The target was the endoribonuclease HigB: MIKSFRHKGLKRFYSSGSTAGIQVDHAKKLRMQLAALDTAISVEDMDIPGFRLHPLKGKDKGRWSIWVNGNWRMTFEFRDGNAYILDYEDYH

The starting binder was a nanobody (VHH), numbered sequentially along its chain: QVQLQESGGGLVQPGGSLRLSCAASGSIGRFFLMGWYRQPPGKQREWVATIYDTGRTNYADSVKGRFAISRDNAKNTVYLQMNDLKPEDTAVYYCNAISEDDLSWGQGTQVTVSS

Predicted complex (target, then binder):
Amino acid sequence: MIKSFRHKGLKRFYSSGSTAGIQVDHAKKLRMQLAALDTAISVEDMDIPGFRLHPLKGKDKGRWSIWVNGNWRMTFEFRDGNAYILDYEDYH
Amino acid sequence: QVQLQESGGGLVQPGGSLRLSCAASGSIGRFFLMGWYRQPPGKQREWVATIYDTGRTNYADSVKGRFAISRDNAKNTVYLQMNDLKPEDTAVYYCNAISEDDLSWGQGTQVTVSS
């Protein structure tokens, strides 16, 4: 289950469908990723073709990344069957 | 291009059972997961159950032990067996599917559990 967000625009998109805080051309992929993440009970449930699930390293150790489009990622912590601190980031 | 159609909803007494079906049609594609959601009157849509292409299943805590999701890959159909139904299970039930290219939703089927 999704429990918390860091990114306000992503939270608004999840809660209401408003695209005001995200890139509109990402909306379809983000909706797929949010739906999958909302039903996941282990992080391996997110190992879906095209999502490119991988753990982050360094200062972001303990977080996971999935690929949205281009340089953009959705990132999150996953513990005890829940996703926390969802972010939506442009990785240069 | 994928169309989902729910069926099997209806009126049932508390403690009763219903079996919902969700048939997929349209463009051929691999579904990575299919699931059920519900929208109770005046509330937001909530997740109920998911089945993955591996056969693995996940359930919301509120339905564990009462509901069972299953899949017939030959028919591209997912089922939700609902047992020991309670008034709080009253909702419009929607199926969805995640494929390689899309997230698809059905139009919904009404389940009413009347005391």

All structures and binding outcomes described here were computational predictions, and none was measured.

Trial 1 combined L33Y in the binder's CDR1 with D102Y in CDR3. Leu33 had rested against target Ala36, and Asp102 against target Lys28. The result was a large predicted loss, and the variant could not be placed reliably on HigB. Two bulky rings may have been hard to accommodate, but their effects could not be separated. The starting design remained the current lead.

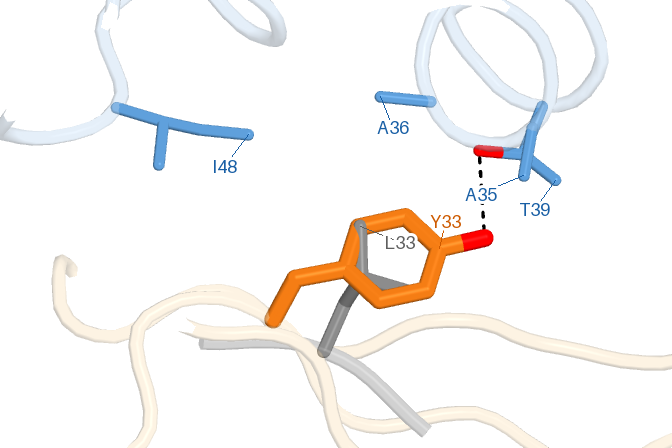
L33Y near target Ala35, Ala36, Thr39 and Ile48, with the old side chain gray, the new one orange and target residues blue, as in all close-ups. Each close-up shows one of several predicted models, with close polar atoms joined by dashes; only those that persist from model to model count as bonds in the text.

Trial 2 paired N58Y in CDR2 with D102V. Asn58 had hydrogen-bonded to target Asp45 and the backbone of Thr39 while touching Ile41, and Asp102 had lain against Lys28. Predicted binding suffered a large loss, with no dependable model of the complex. A compact amide can donate and accept hydrogen bonds close to the binder's backbone, a geometry that tyrosine probably could not reproduce, although D102V may also have contributed.

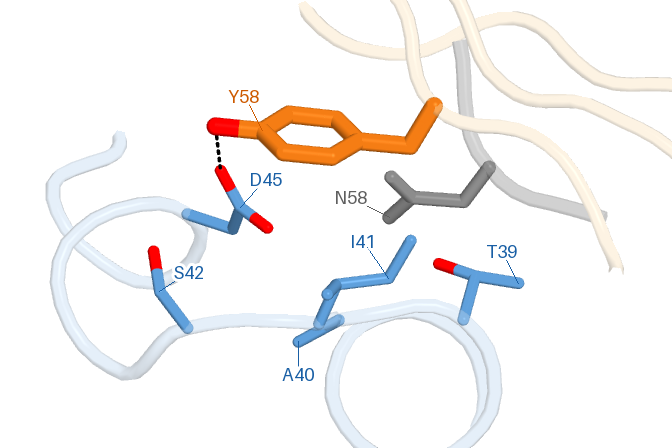
N58Y beside target Thr39, Ile41 and Asp45.

Trial 3 made the CDR3 mutations I98L and D102N. Ile98 had covered Met32, Ala35 and Ala36 on a target helix, and Asp102 had met Lys28. Predicted binding was essentially unchanged, and the current lead was retained. Leu98 kept only the Met32 contact, while Asn102 still lay against Lys28. This suggested that the negative charge at position 102 was dispensable, though the two mutations could have offset each other.

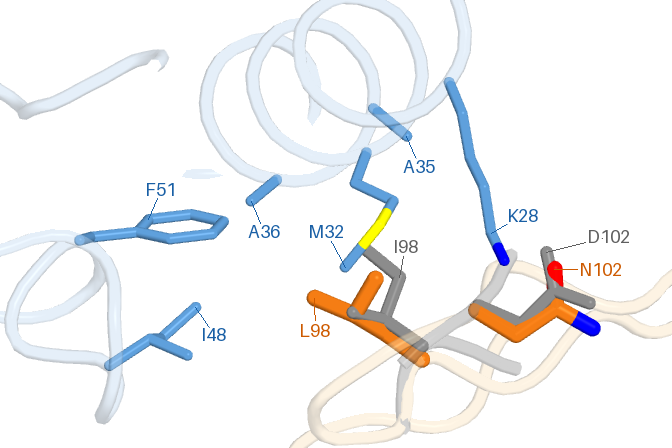
I98L and D102N with target Lys28, Met32, Ala35 and Ala36.

In trial 4, L33Y replaced the leucine next to target Ala36, and R56K replaced the CDR2 arginine that formed a salt bridge with target Asp45. The pair gave a predicted loss and was dropped. Tyr33 hydrogen-bonded to the backbone of Ala35 and Ala36 and touched Ala36 and Ile48. Lys56 kept the salt bridge, lay against Asp45 and hydrogen-bonded to Ser42. However, binder Thr50 lost Thr39, and Ile98 lost Ala35 and Ala36. The tyrosine may have gained its contacts by displacing its neighbours from the helix.

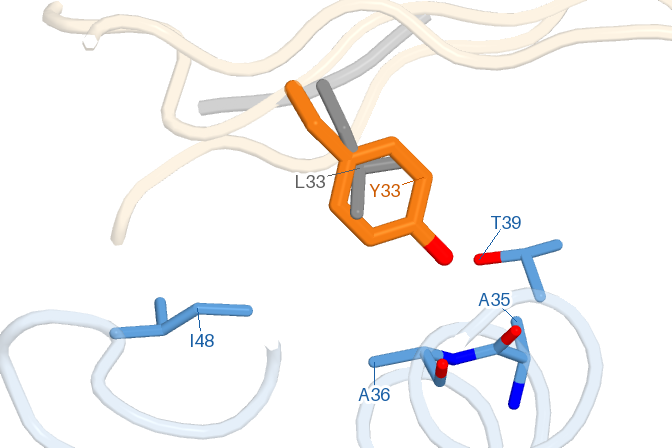
L33Y among target Ala35, Ala36, Thr39 and Ile48.

Trial 5 tested D102E alone, lengthening the acidic side chain beside target Lys28. There was no appreciable predicted change, so Asp102 stayed. Glu102 only grazed Lys28 and Met32, and its extra reach produced no salt bridge. As in trial 3, the position appeared tolerant of similar polar residues.

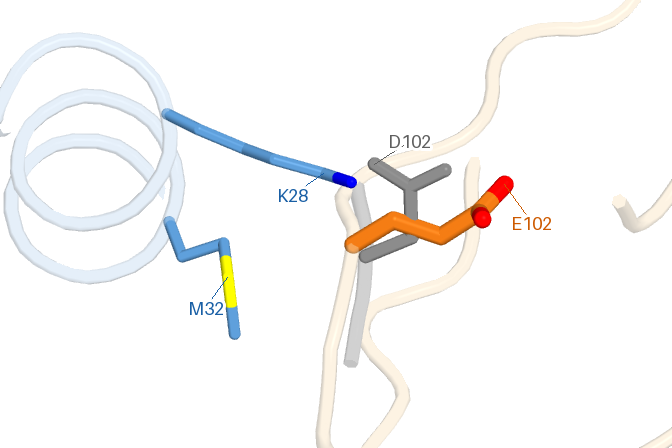
D102E near target Lys28 and Met32.

Trial 6 introduced Y52Q and N58Y in CDR2. Tyr52 had hydrogen-bonded to target Thr39 and leaned on Asp45, while Asn58 had bonded to Asp45 and the Thr39 backbone. A large predicted loss followed, and the binding orientation became uncertain. Changing both residues probably dismantled the polar network around this part of HigB.

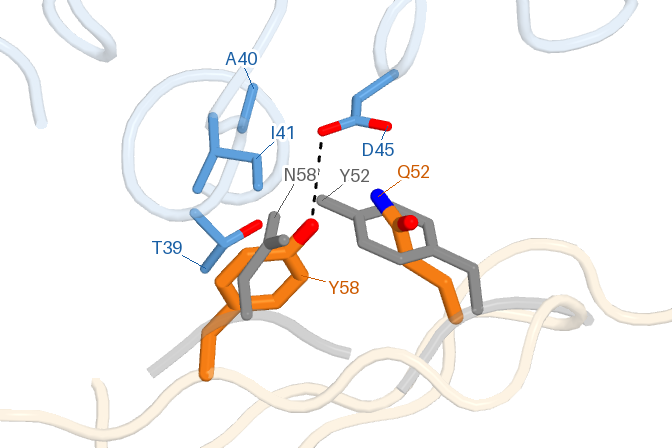
N58Y and Y52Q with target Thr39, Ala40, Ile41 and Asp45.

Trial 7 made the single mutation L103Y in CDR3, where leucine had sat against target Arg31, Met32 and Ala35. It produced a predicted loss and was not kept. Tyr103 touched the same residues, so the contacts did not explain the difference. A rigid ring with a polar tip may have fitted this helical surface less well than a branched aliphatic side chain.

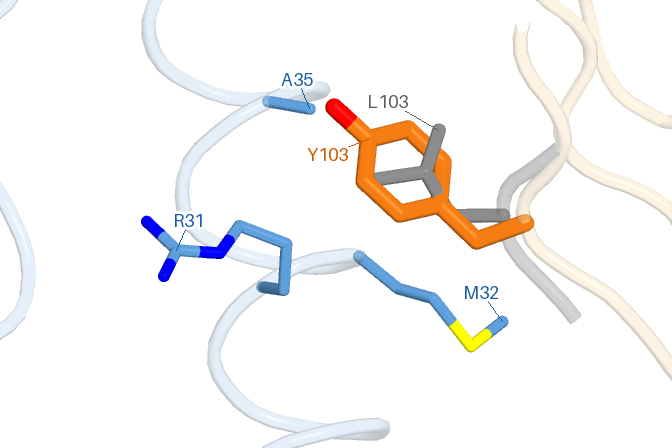
L103Y against target Arg31, Met32 and Ala35.

Trial 8 joined F32H in CDR1 with T57I in CDR2. Phe32 had lain over target Ile48 and Pro49, whereas Thr57 had made no persistent contact with HigB. This variant showed a predicted gain and became the current lead. His32 retained the contacts with Ile48 and Pro49, and Ile57 did not engage the target. A smaller, more polar ring was evidently acceptable beside this target loop, but the contacts did not account for the gain, and neither mutation could be credited alone.

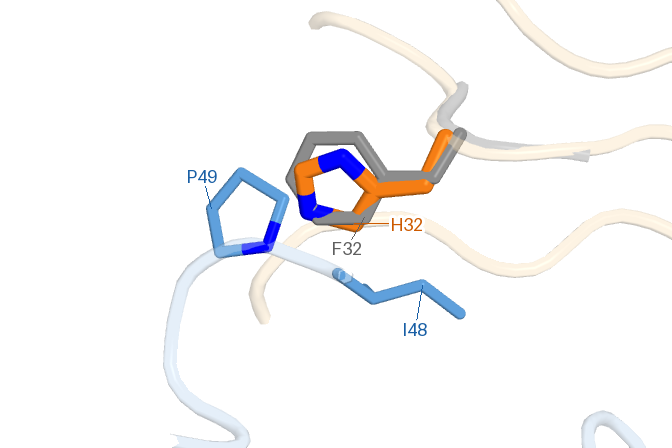
F32H beside target Ile48 and Pro49.

Trial 9 applied Y52N and L103Q to the new current lead. Tyr52 had engaged target Thr39 and Asp45, and Leu103 now rested on Arg31 and Ala35. The predicted loss was large, and no reliable complex emerged. Asparagine lacked the reach and ring surface of tyrosine, while glutamine put a polar group in place of a hydrophobic contact. Either could have been responsible.

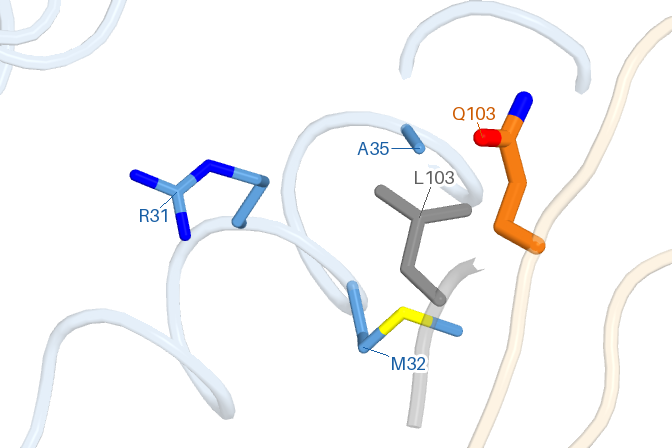
L103Q near target Arg31, Met32 and Ala35.

Trial 10 combined L33F, at the residue touching target Ala36, with Y52I, at the residue bonded to Thr39 and lying against Asp45. Together they caused a large predicted loss. Phe33 spread over Ala36, Thr39, Ala40, Asp45 and Ile48, and binder Glu100 reached Pro49. Ile52 still touched Asp45 but had no hydroxyl for Thr39. Binder Asn58 also lost its bond to the Thr39 backbone, and Ile98 lost Met32. The broader nonpolar coverage apparently did not compensate for the missing hydrogen bonds.

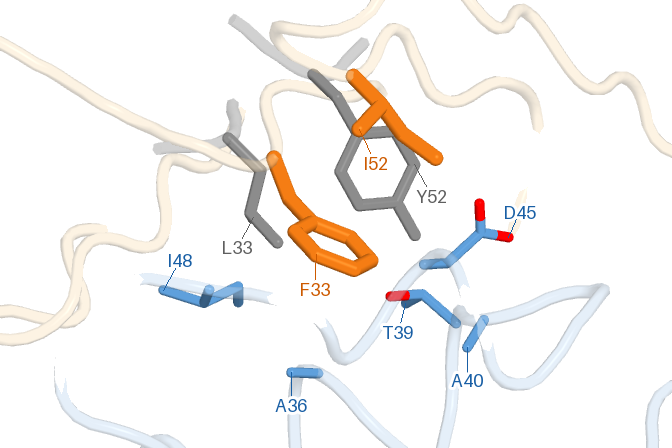
L33F and Y52I among target Ala36, Thr39, Ala40, Asp45 and Ile48.

Trial 11 made R56Y and N58I. In the current lead, Arg56 formed a salt bridge with target Asp45 and a hydrogen bond with Ser42, and Asn58 bonded to Asp45 and the Thr39 backbone. The outcome was a large predicted loss, without a trustworthy binding arrangement. Removing both a positive charge and an amide probably left the Asp45 carboxylate short of partners.

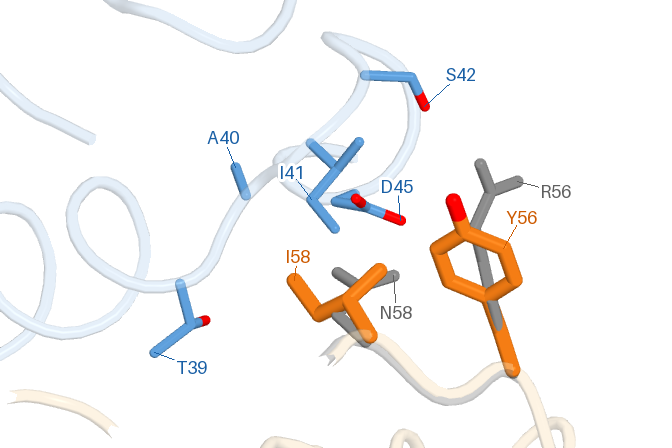
N58I and R56Y, overlaid on the earlier design's pose, with target Thr39, Ile41, Ser42 and Asp45.

Trial 12 paired Y52H with Y59I, both in CDR2. Tyr52 had contacted target Thr39 and Asp45, while Tyr59 had only brushed Ile41. Predicted binding showed a large loss. His52 stayed against Asp45 without bonding to Thr39, Ile59 made no lasting contact, and binder Leu33 picked up Ile48. Histidine was probably too short to stand in for the tyrosine hydroxyl, although an effect of Y59I could not be excluded.

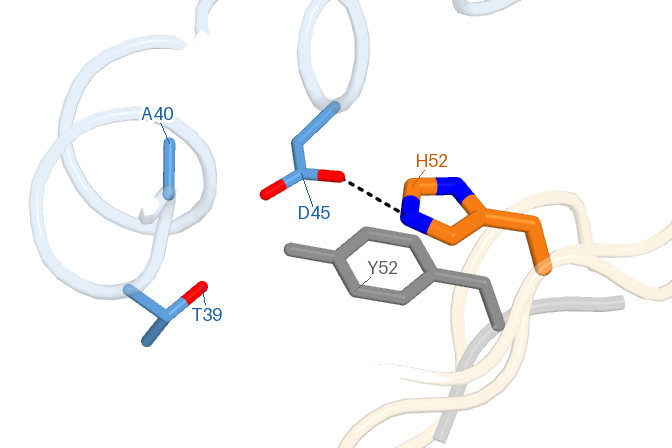
Y52H near target Thr39, Ala40 and Asp45.

Trial 13 introduced T50K and Y59F in CDR2. Thr50 had sat against target Thr39, and Tyr59 had been in marginal contact with Ile41. A large loss was predicted, and the variant found no well-defined position on HigB. Y59F removed only a hydroxyl, so the likelier cause was the long, charged lysine in a space previously filled by threonine.

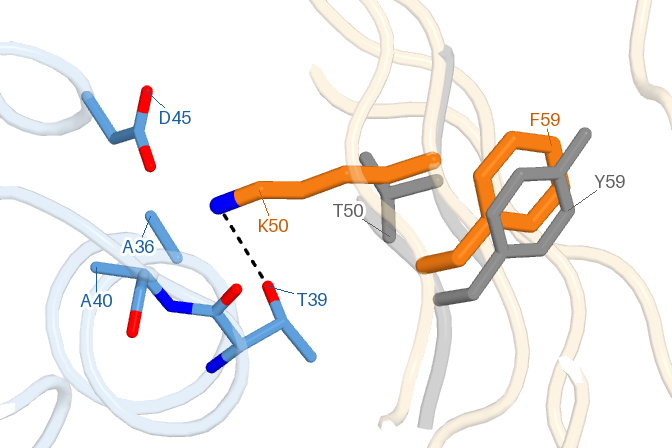
T50K and Y59F with target Ala36, Thr39, Ala40 and Asp45.

Trial 14 tested R56K alone, replacing the arginine that bonded to target Ser42 and Asp45. It yielded a predicted gain and was carried into the current lead. Lys56 preserved both the Ser42 hydrogen bond and the Asp45 salt bridge, and it also lay closely against Asp45. The slimmer cation may have fitted this site better. The result pointed to L33Y as the likely source of the loss in trial 4, although the background had since changed.

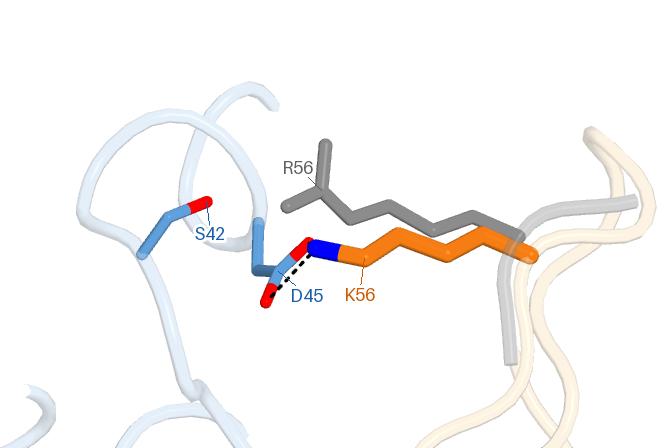
R56K with target Ser42 and Asp45.

Trial 15 combined F31L in CDR1 with T54S in CDR2, where neither original residue had been in steady contact with HigB. The outcome was a predicted gain, and both mutations entered the current lead. Leu31 and Ser54 likewise made no steady contact, leaving the gain unexplained by the interface. An indirect effect on loop shape was possible.

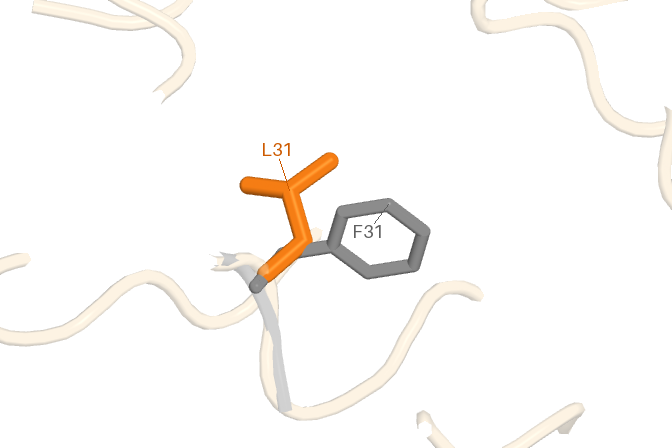
F31L, with no target residue close enough to be drawn.

Trial 16 made L33G and N58V. By this point Leu33 only skimmed target Thr39 and Ile48, while Asn58 still bonded to Asp45 and the Thr39 backbone and touched Ile41. The variant incurred a large predicted loss and could not be positioned with confidence. Valine could not supply the amide's hydrogen bonds, and glycine may have left a cavity or loosened CDR1.

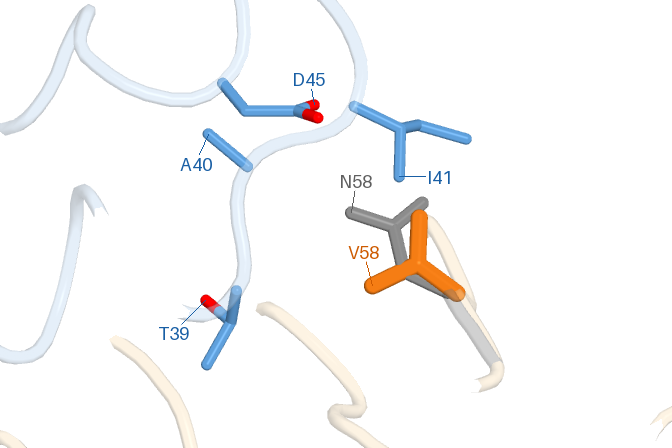
N58V, overlaid on the earlier design's pose, with target Thr39, Ala40, Ile41 and Asp45.

Trial 17 changed CDR3 with I98F and L103N. Ile98 had covered target Met32, Ala35 and Ala36, and Leu103 had met Arg31 and Ala35. This led to a large predicted loss. Phe98 shifted its contacts to Arg31, Met32 and Ala35, while Asn103 made only glancing contact with Arg31. Binder His32 gained Met32 and Leu33 gained Ala35 and Ala36, but Asp102 lost Lys28. A bulkier residue beside a more polar one seemed to rearrange the hydrophobic patch unfavourably.

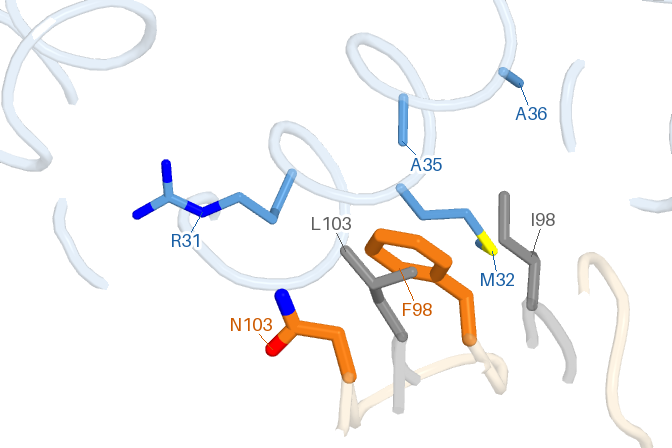
I98F and L103N along target Arg31, Met32, Ala35 and Ala36.

Trial 18 paired T50S with K56T. Thr50 had rested on target Thr39, and Lys56 had bonded to Ser42 and Asp45. The predicted effect was a large loss. Ser50 and Thr56 scarcely reached Thr39 and Asp45, respectively, and the salt bridge and Ser42 bond were gone. Binder Tyr52 lost a hydrogen bond to the Thr39 backbone and Ile98 lost Ala35, although Leu33 regained Ala36. Losing the positive charge was a plausible cause, perhaps compounded by looser packing at position 50.

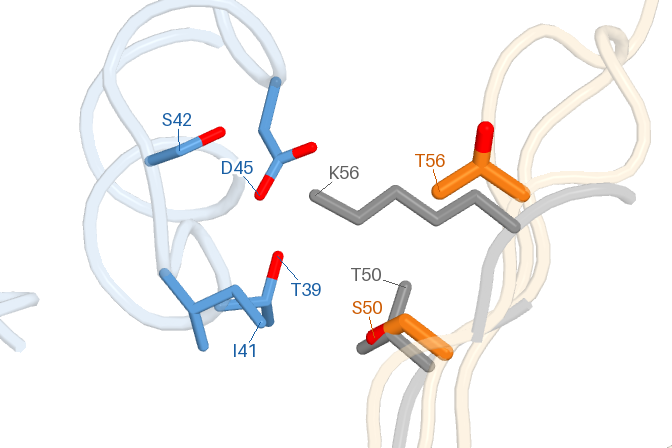
K56T and T50S with target Thr39, Ile41, Ser42 and Asp45.

Trial 19 combined D102Y and L103A, replacing the residues that touched target Lys28 and target Arg31 and Ala35, respectively. It resulted in a large predicted loss. Tyr102 left Lys28 and only brushed Met32, Ala103 touched Met32 alone, and binder Ile98 lost its Met32 contact. Alanine was probably too small to cover the surface that leucine had occupied, and the tyrosine offered little in return.

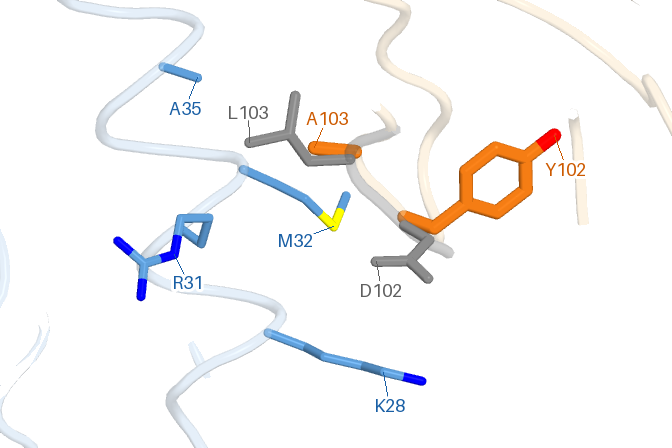
L103A and D102Y near target Lys28, Arg31, Met32 and Ala35.

The best design overall came from trial 15 and carried F31L, F32H, T54S, R56K and T57I. It showed a large predicted gain over the start, with a confidently modelled interface. Its sequence was: QVQLQESGGGLVQPGGSLRLSCAASGSIGRLHLMGWYRQPPGKQREWVATIYDSGKINYADSVKGRFAISRDNAKNTVYLQMNDLKPEDTAVYYCNAISEDDLSWGQGTQVTVSS

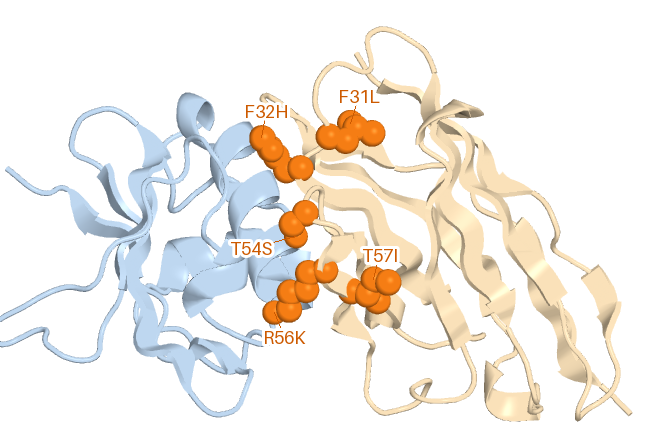
The whole final complex, with the target pale blue, the binder pale orange and side chains that differ from the start shown as orange spheres.

The predictions favoured a binder that met target Thr39, Ser42 and Asp45 with a precise polar network from CDR2. This called for tyrosine at binder position 52, asparagine at 58 and a positive charge at 56, where lysine was preferred to arginine in the only gain traced to a single mutation. Thr50 and framework Trp47 completed the packing around Thr39. Every variant that replaced Thr50, Tyr52 or Asn58, or removed the charge at 56, showed a large predicted loss, though each also carried a second mutation.

Along the target helix from Arg31 to Ala36, the predictions favoured medium-sized aliphatic side chains: isoleucine or possibly leucine at binder position 98, and leucine at 103. Position 102, beside target Lys28, accepted aspartate, glutamate or asparagine, and the ring of His32 served against target Ile48 and Pro49. The changes to avoid, as far as mostly paired mutations could show, were aromatic residues at 33, 98, 102 or 103, glycine at 33, and small or polar residues at 103. Added contacts brought no predicted benefit when established hydrogen bonds or packing were lost with them.